# Designing a minibinder against a Coriobacteriia thiosulfate sulfurtransferase

Target, thiosulfate sulfurtransferase (possibly a single domain of it): MKYEIVDAAYVLEHLGKMPIVDVRPKDMYLESRIPGAVSAPLLEAKEAPEDTTEFFLREVLDAGIDPTKDFIVYCYNGGLAREACDLLENAGNICQKCYEGSWIDWISDSSRPVEK

Starting binder: RSSRRVVLSPEEVRRYLRLIGLLLRQEARSGSTSSSSIRIVRRLLEGMAEIVRQGVASEEFREAVKSMF

Predicted starting complex, target first:
Amino acid sequence: MKYEIVDAAYVLEHLGKMPIVDVRPKDMYLESRIPGAVSAPLLEAKEAPEDTTEFFLREVLDAGIDPTKDFIVYCYNGGLAREACDLLENAGNICQKCYEGSWIDWISDSSRPVEK
Amino acid sequence: RSSRRVVLSPEEVRRYLRLIGLLLRQEARSGSTSSSSIRIVRRLLEGMAEIVRQGVASEEFREAVKSMF
Repeated sequence: MKYEIVDAAYVLEHLGKMPIVDVRPKDMYLESRIPGAVSAPLLEAKEAPEDTTEFFLREVLDAGIDPTKDFIVYCYNGGLAREACDLLENAGNICQKCYEGSWIDWISDSSRPVEK
Repeated sequence: RSSRRVVLSPEEVRRYLRLIGLLLRQEARSGSTSSSSIRIVRRLLEGMAEIVRQGVASEEFREAVKSMF
């Protein structure tokens, strides 16, 4: 893989400075999220009749994310985030940053901010 | 053994039923008949039935659902 793996310290340092994409189901995003995160759910994209990569990339673009510039991707426990980053790489993008620790890592430290 | 069952609000019921539905559809699309896939489907169906019949779920079950995403 050519994209970077990042940790919670990186995400915390870049809050408000770099876009953050939540690929969890929309319902989980709406319940709570990393501050400033936008929603581009991956599993819902897999249910679309179109090609999953094309649909997901459109979700990312529609959320206002320029995939040629740096942005952070996260999910609940890292699996969907890694898959989403792989899809973007297969489409020719390398600027996505995979937060593999994802939501469960983010909330493991209660001092970290959460948006509801 | 399992955590205390809690009555879910109507919004929580709708949320978890939608999440469970998404997981069940993804398992169906995979076509897997592995023992782990069957156990996942059984656990999801049992939890869904409890939510539908009684409007309750344990914290353990709710966390298990979220951990699939």

All structures and effects described here are computed predictions, and none has been checked by experiment.

## The first helix and the target's P25

The starting binder is the initial template, the design that candidates are built on and compared with. The first candidate combines L to R at position 22 with E to Q at position 63, and computed binding goes down sharply. In the template, L22 on the binder's first helix rests against the target's P25 and L43, while E63 on the third helix hydrogen bonds to the target's Y76. The candidate has no reliable placement on the target. A charge on that nonpolar patch is a plausible cause, but the two replacements cannot be separated.

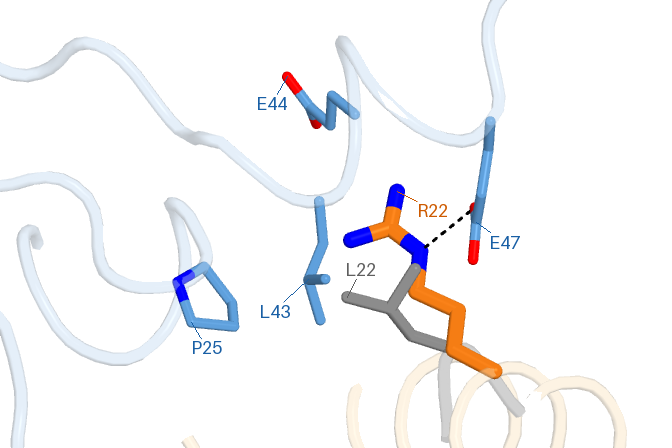
L to R at position 22 near the target's P25, L43, E44 and E47, with the old side chain gray, the new one orange and target residues blue. Here and below, any dashes link polar atoms that lie close in one sampled model; a bond that most other predictions lack is treated as absent in the text.

Y for L at position 22, on its own, ranks lower. Tyrosine keeps much of leucine's hydrophobicity, but its flat ring and polar tip may fit poorly against P25 and L43. With the binding pose uncertain, that remains an inference.

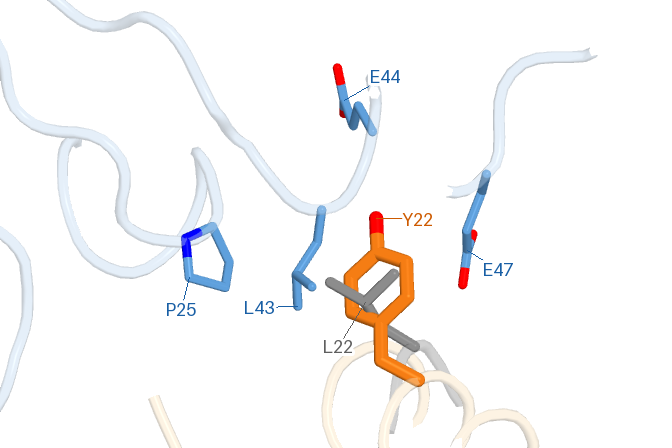
L to Y at position 22, with the target's P25, L43, E44 and E47.

Pairing R to Q at position 15 with L to I at position 19 is predicted to be strongly deleterious. The binder's R15 lies against the target's D27 and forms a salt bridge with E31, and its L19 covers the target's P25 and M28. Glutamine gives up the charge, and isoleucine moves a branch close to the helical backbone. Either could explain why no convincing pose emerges.

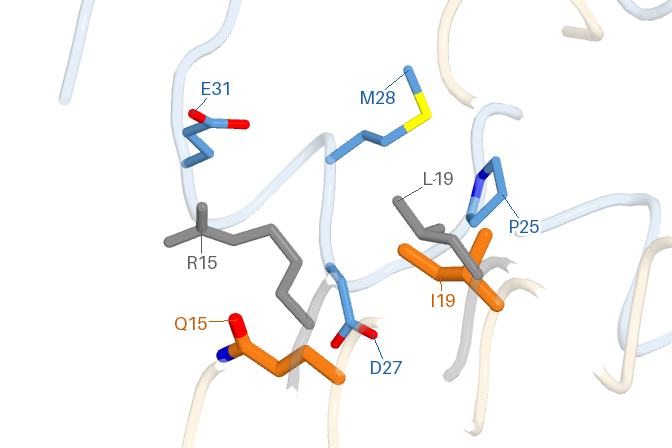
R to Q at position 15 and L to I at position 19, with the target's P25, D27, M28 and E31.

With L to E at position 19 alone, computed binding again falls steeply, and the complex cannot be modelled with confidence. A carboxylate would be costly to bury against P25 and M28, and the target's acidic D27 nearby may also repel it.

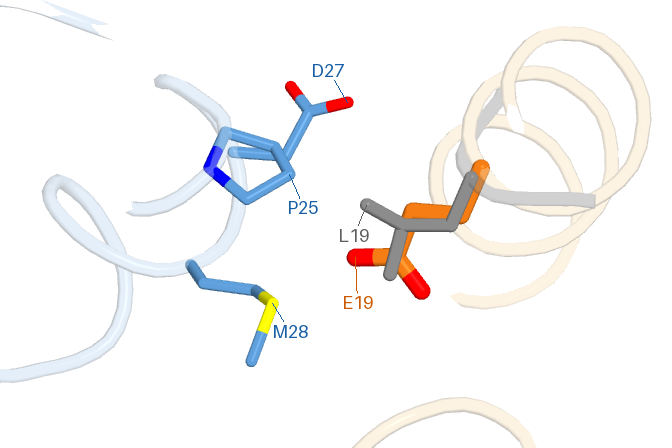
L to E at position 19, laid onto the template's pose, with the target's P25, D27 and M28.

The next candidate takes L to H at position 22 and Q to L at position 26, and it ranks lower. Both original residues touch the target's L43 from successive turns of the helix. Leucine at 26 might seem a natural partner for L43, but the pair gives no dependable pose, and any benefit could be hidden by the more polar histidine.

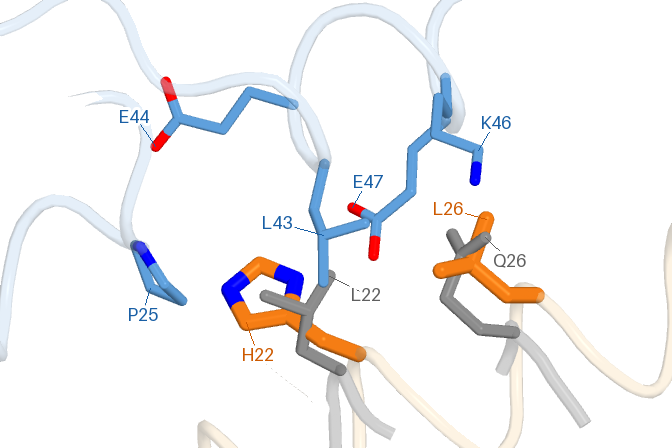
L to H at position 22 and Q to L at position 26, with the target's P25, L43, E44, K46 and E47.

## The surface around the target's M28, L43 and Y76

Together, L to G at position 22 and K to I at position 66 are predicted to destabilize the complex severely. Glycine removes the side chain covering P25 and L43 and tends to weaken a helix. On the third helix, K66 lies against the target's M28 and Y76, which the shorter isoleucine may struggle to reach. The arrangement of the complex becomes uncertain, and neither replacement can be blamed individually.

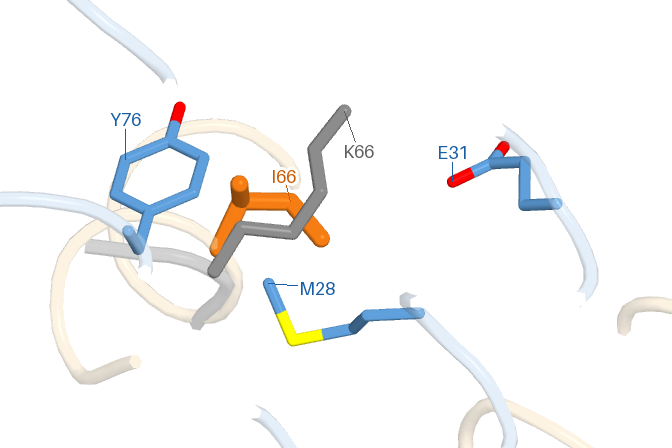
K to I at position 66, laid onto the template's pose, with the target's M28, E31 and Y76.

Changing F to L at position 69 sends computed binding far down. F69, the binder's C-terminal residue, nestles among the target's P25, M28, L43 and L80, and its backbone hydrogen bonds to that of Y76. Leucine yields no trustworthy pose, perhaps because it cannot fill this hydrophobic site as the ring does.

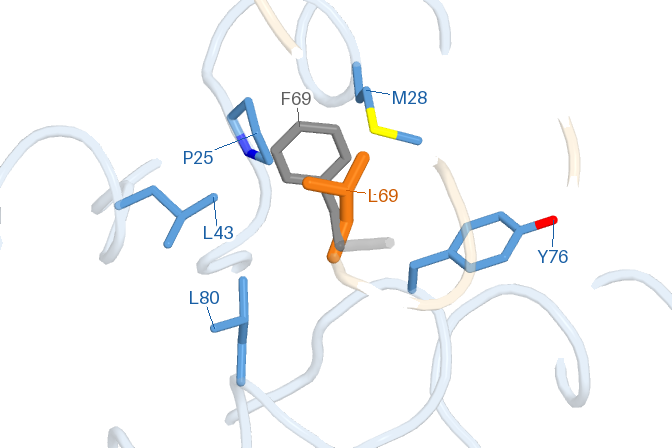
F to L at position 69, with the target's P25, M28, L43, Y76 and L80.

A candidate with L to K at position 22 ranks much lower. The target's acidic E44 and E47 are close, but no stable placement appears in which lysine uses them. Covering P25 and L43 seems to matter more here than offering a complementary charge.

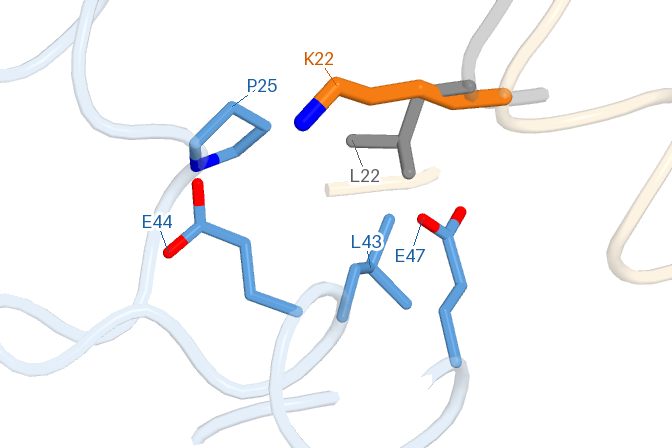
L to K at position 22, with the target's P25, L43, E44 and E47.

F to Y at position 69 is predicted to be highly deleterious, and it leaves the pose unresolved. The only addition is a hydroxyl, which may lack room or a hydrogen-bonding partner among the nonpolar side chains. Taken with the leucine result, this suggests a site closely matched to phenylalanine.

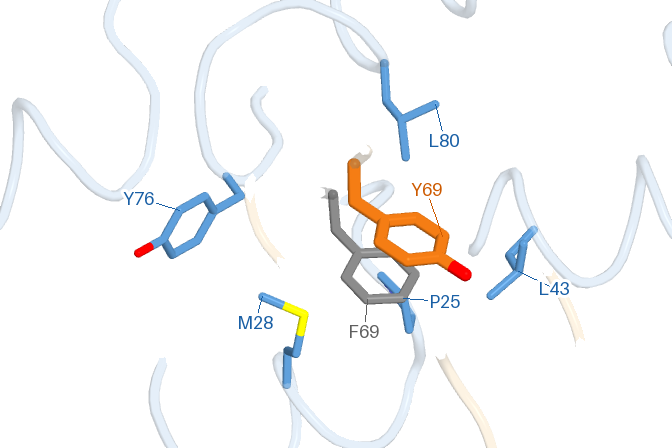
F to Y at position 69, with the target's P25, M28, L43, Y76 and L80.

Computed binding goes down with L to N at position 22, and the binder again has no well-defined position. Asparagine is near leucine in size, but its polar amide is probably a poor cover for P25 and L43. None of the replacements so far is carried forward.

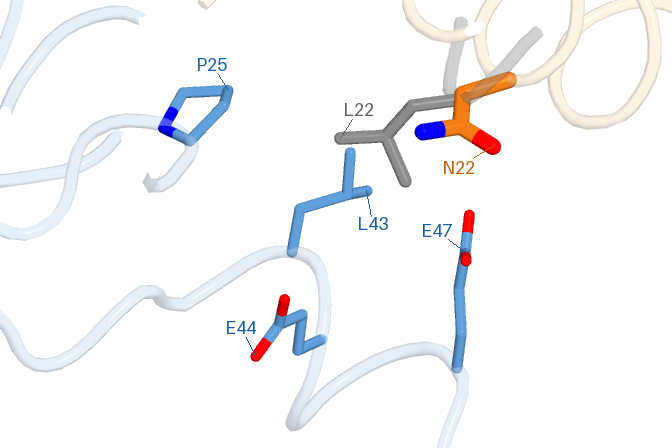
L to N at position 22, with the target's P25, L43, E44 and E47.

## The third helix and the target's E31

K to Y at position 66 is predicted to stabilize the complex substantially, and this candidate becomes the template. Tyrosine keeps lysine's contacts with the target's M28 and Y76, and also reaches E31, lying against it and forming a hydrogen bond. The binder's S67 stops packing against Y76, apparently an affordable loss. A rigid ring with a polar tip seems well suited to a spot where hydrophobic surface meets a carboxylate.

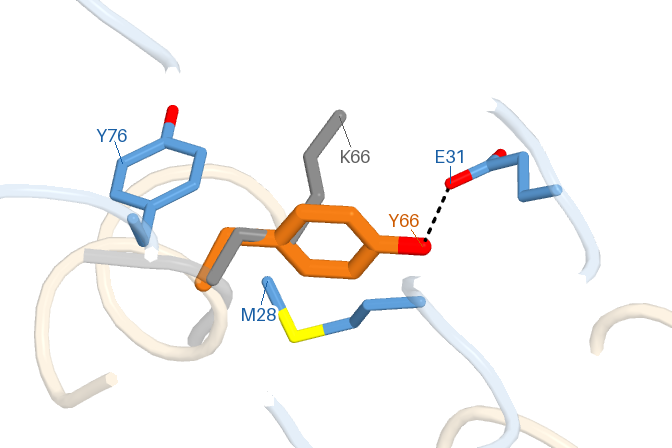
K to Y at position 66, with the target's M28, E31 and Y76.

On the new template, Y to F at position 66 ranks far lower. The ring stays, but the hydroxyl that bonds to E31 is gone, and so is any confident pose. This points to the hydroxyl as important. That bond may not be the whole explanation, since the original lysine supports a pose without it.

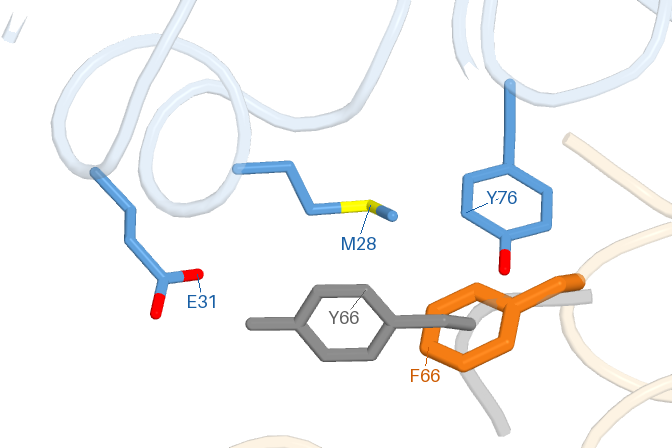
Y to F at position 66, with the target's M28, E31 and Y76.

## The edge near the target's L43, K46 and E47

The combination of R to G at position 14 and Q to S at position 26 is predicted to be beneficial, and both are carried into the template. Position 14 has no lasting contact with the target before or after. Serine at 26 only grazes L43, where glutamine had rested against it, while the binder's R29 gains packing against the target's K46. A smaller residue may let this end of the helix settle differently, but the contacts do not clearly explain the gain or assign it to either replacement.

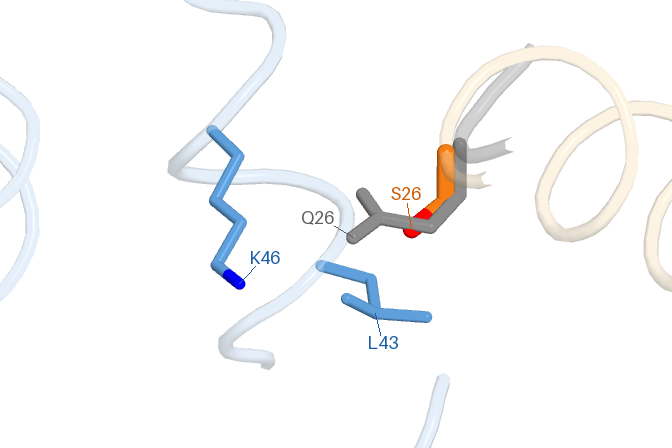
Q to S at position 26, with the target's L43 and K46.

When L to F at position 22 is made on this template, computed binding drops a long way. Leucine here touches the target's P25, L43 and E44. Phenylalanine keeps L43 but loses the other two and leans toward E47, and the binder's R29 loses its packing against K46. The larger ring appears to sit off the patch that leucine covers, so hydrophobicity alone seems insufficient.

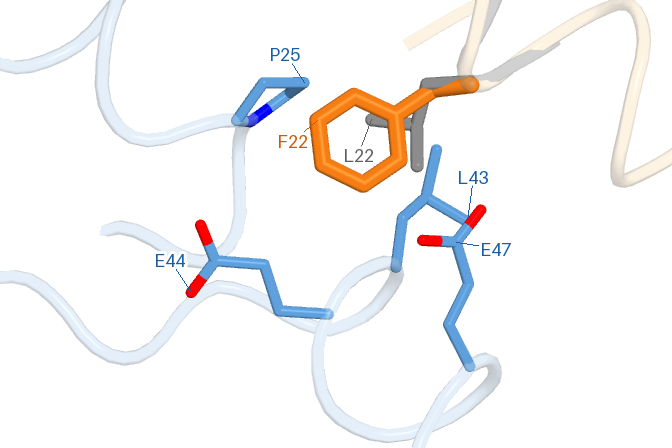
L to F at position 22, with the target's P25, L43, E44 and E47.

## The second and third helices

I to R at position 38 with Y to R at position 66 is predicted to destabilize the complex greatly. Position 38, on the second helix, makes no persistent target contact as either residue. R66 still lies against M28 and Y76 but loses tyrosine's contacts with E31, forming no salt bridge despite its charge. The binder's E63 gains packing against Y76. Losing E31 fits the phenylalanine result, although arginine at 38 could also disturb the binder's own fold.

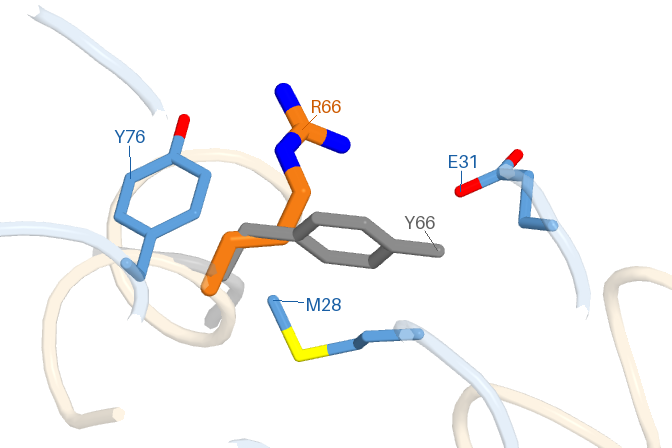
Y to R at position 66, with the target's M28, E31 and Y76.

R to A at position 42 with E to P at position 59 is predicted to be neutral, so the template stays. Neither position, on the second and third helices respectively, steadily touches the target before or after. Elsewhere, the binder's R18 gains packing against D27, R62 a salt bridge with E31, and E63 packing against Y76. Why these additions bring no net gain is unclear from the contacts.

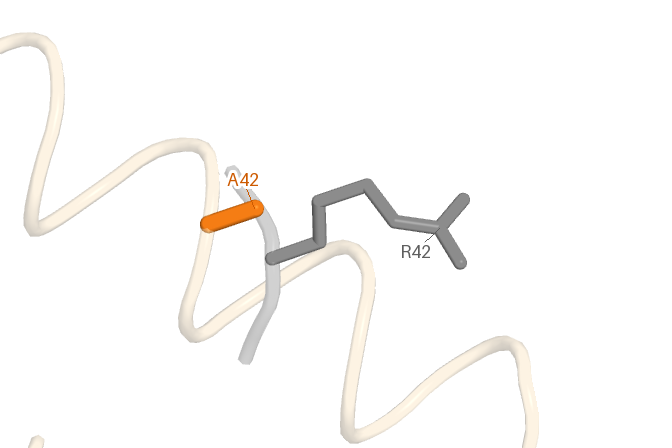
R to A at position 42, with no target residue close enough to be drawn.

## What the target wants from a binder

The best design carries R to G at position 14, Q to S at position 26 and K to Y at position 66. It ranks far higher than the starting binder, and its interface is predicted with confidence.

Final binder: RSSRRVVLSPEEVGRYLRLIGLLLRSEARSGSTSSSSIRIVRRLLEGMAEIVRQGVASEEFREAVYSMF

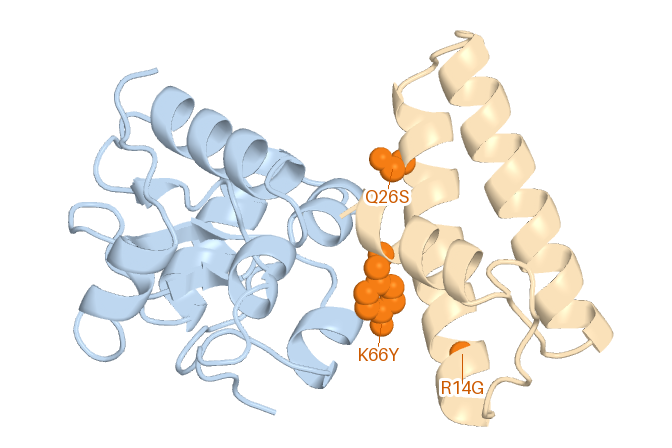
The final complex, with the target pale blue, the binder pale orange and side chains that differ from the start as orange spheres.

The predictions favor a closely fitted hydrophobic center: the binder's L19, L22 and F69 covering the target's P25, M28, L43 and L80, with the backbones of F69 and S67 hydrogen bonded to the target's Y76 and N77. At position 66 they favor tyrosine, which spans M28 and Y76 and bonds to E31.

Around this center, the modelled binder meets acidic target residues with arginines: R15 with E31, R18 with D27, and R25 and R29 with E47. None of these is varied alone, so their individual worth is unknown. Glycine at 14 and serine at 26 are favored only as a pair.

The predictions argue against a negative charge at 19, against polar, charged or aromatic residues at 22, against leucine or tyrosine at 69, and against removing the hydroxyl at 66.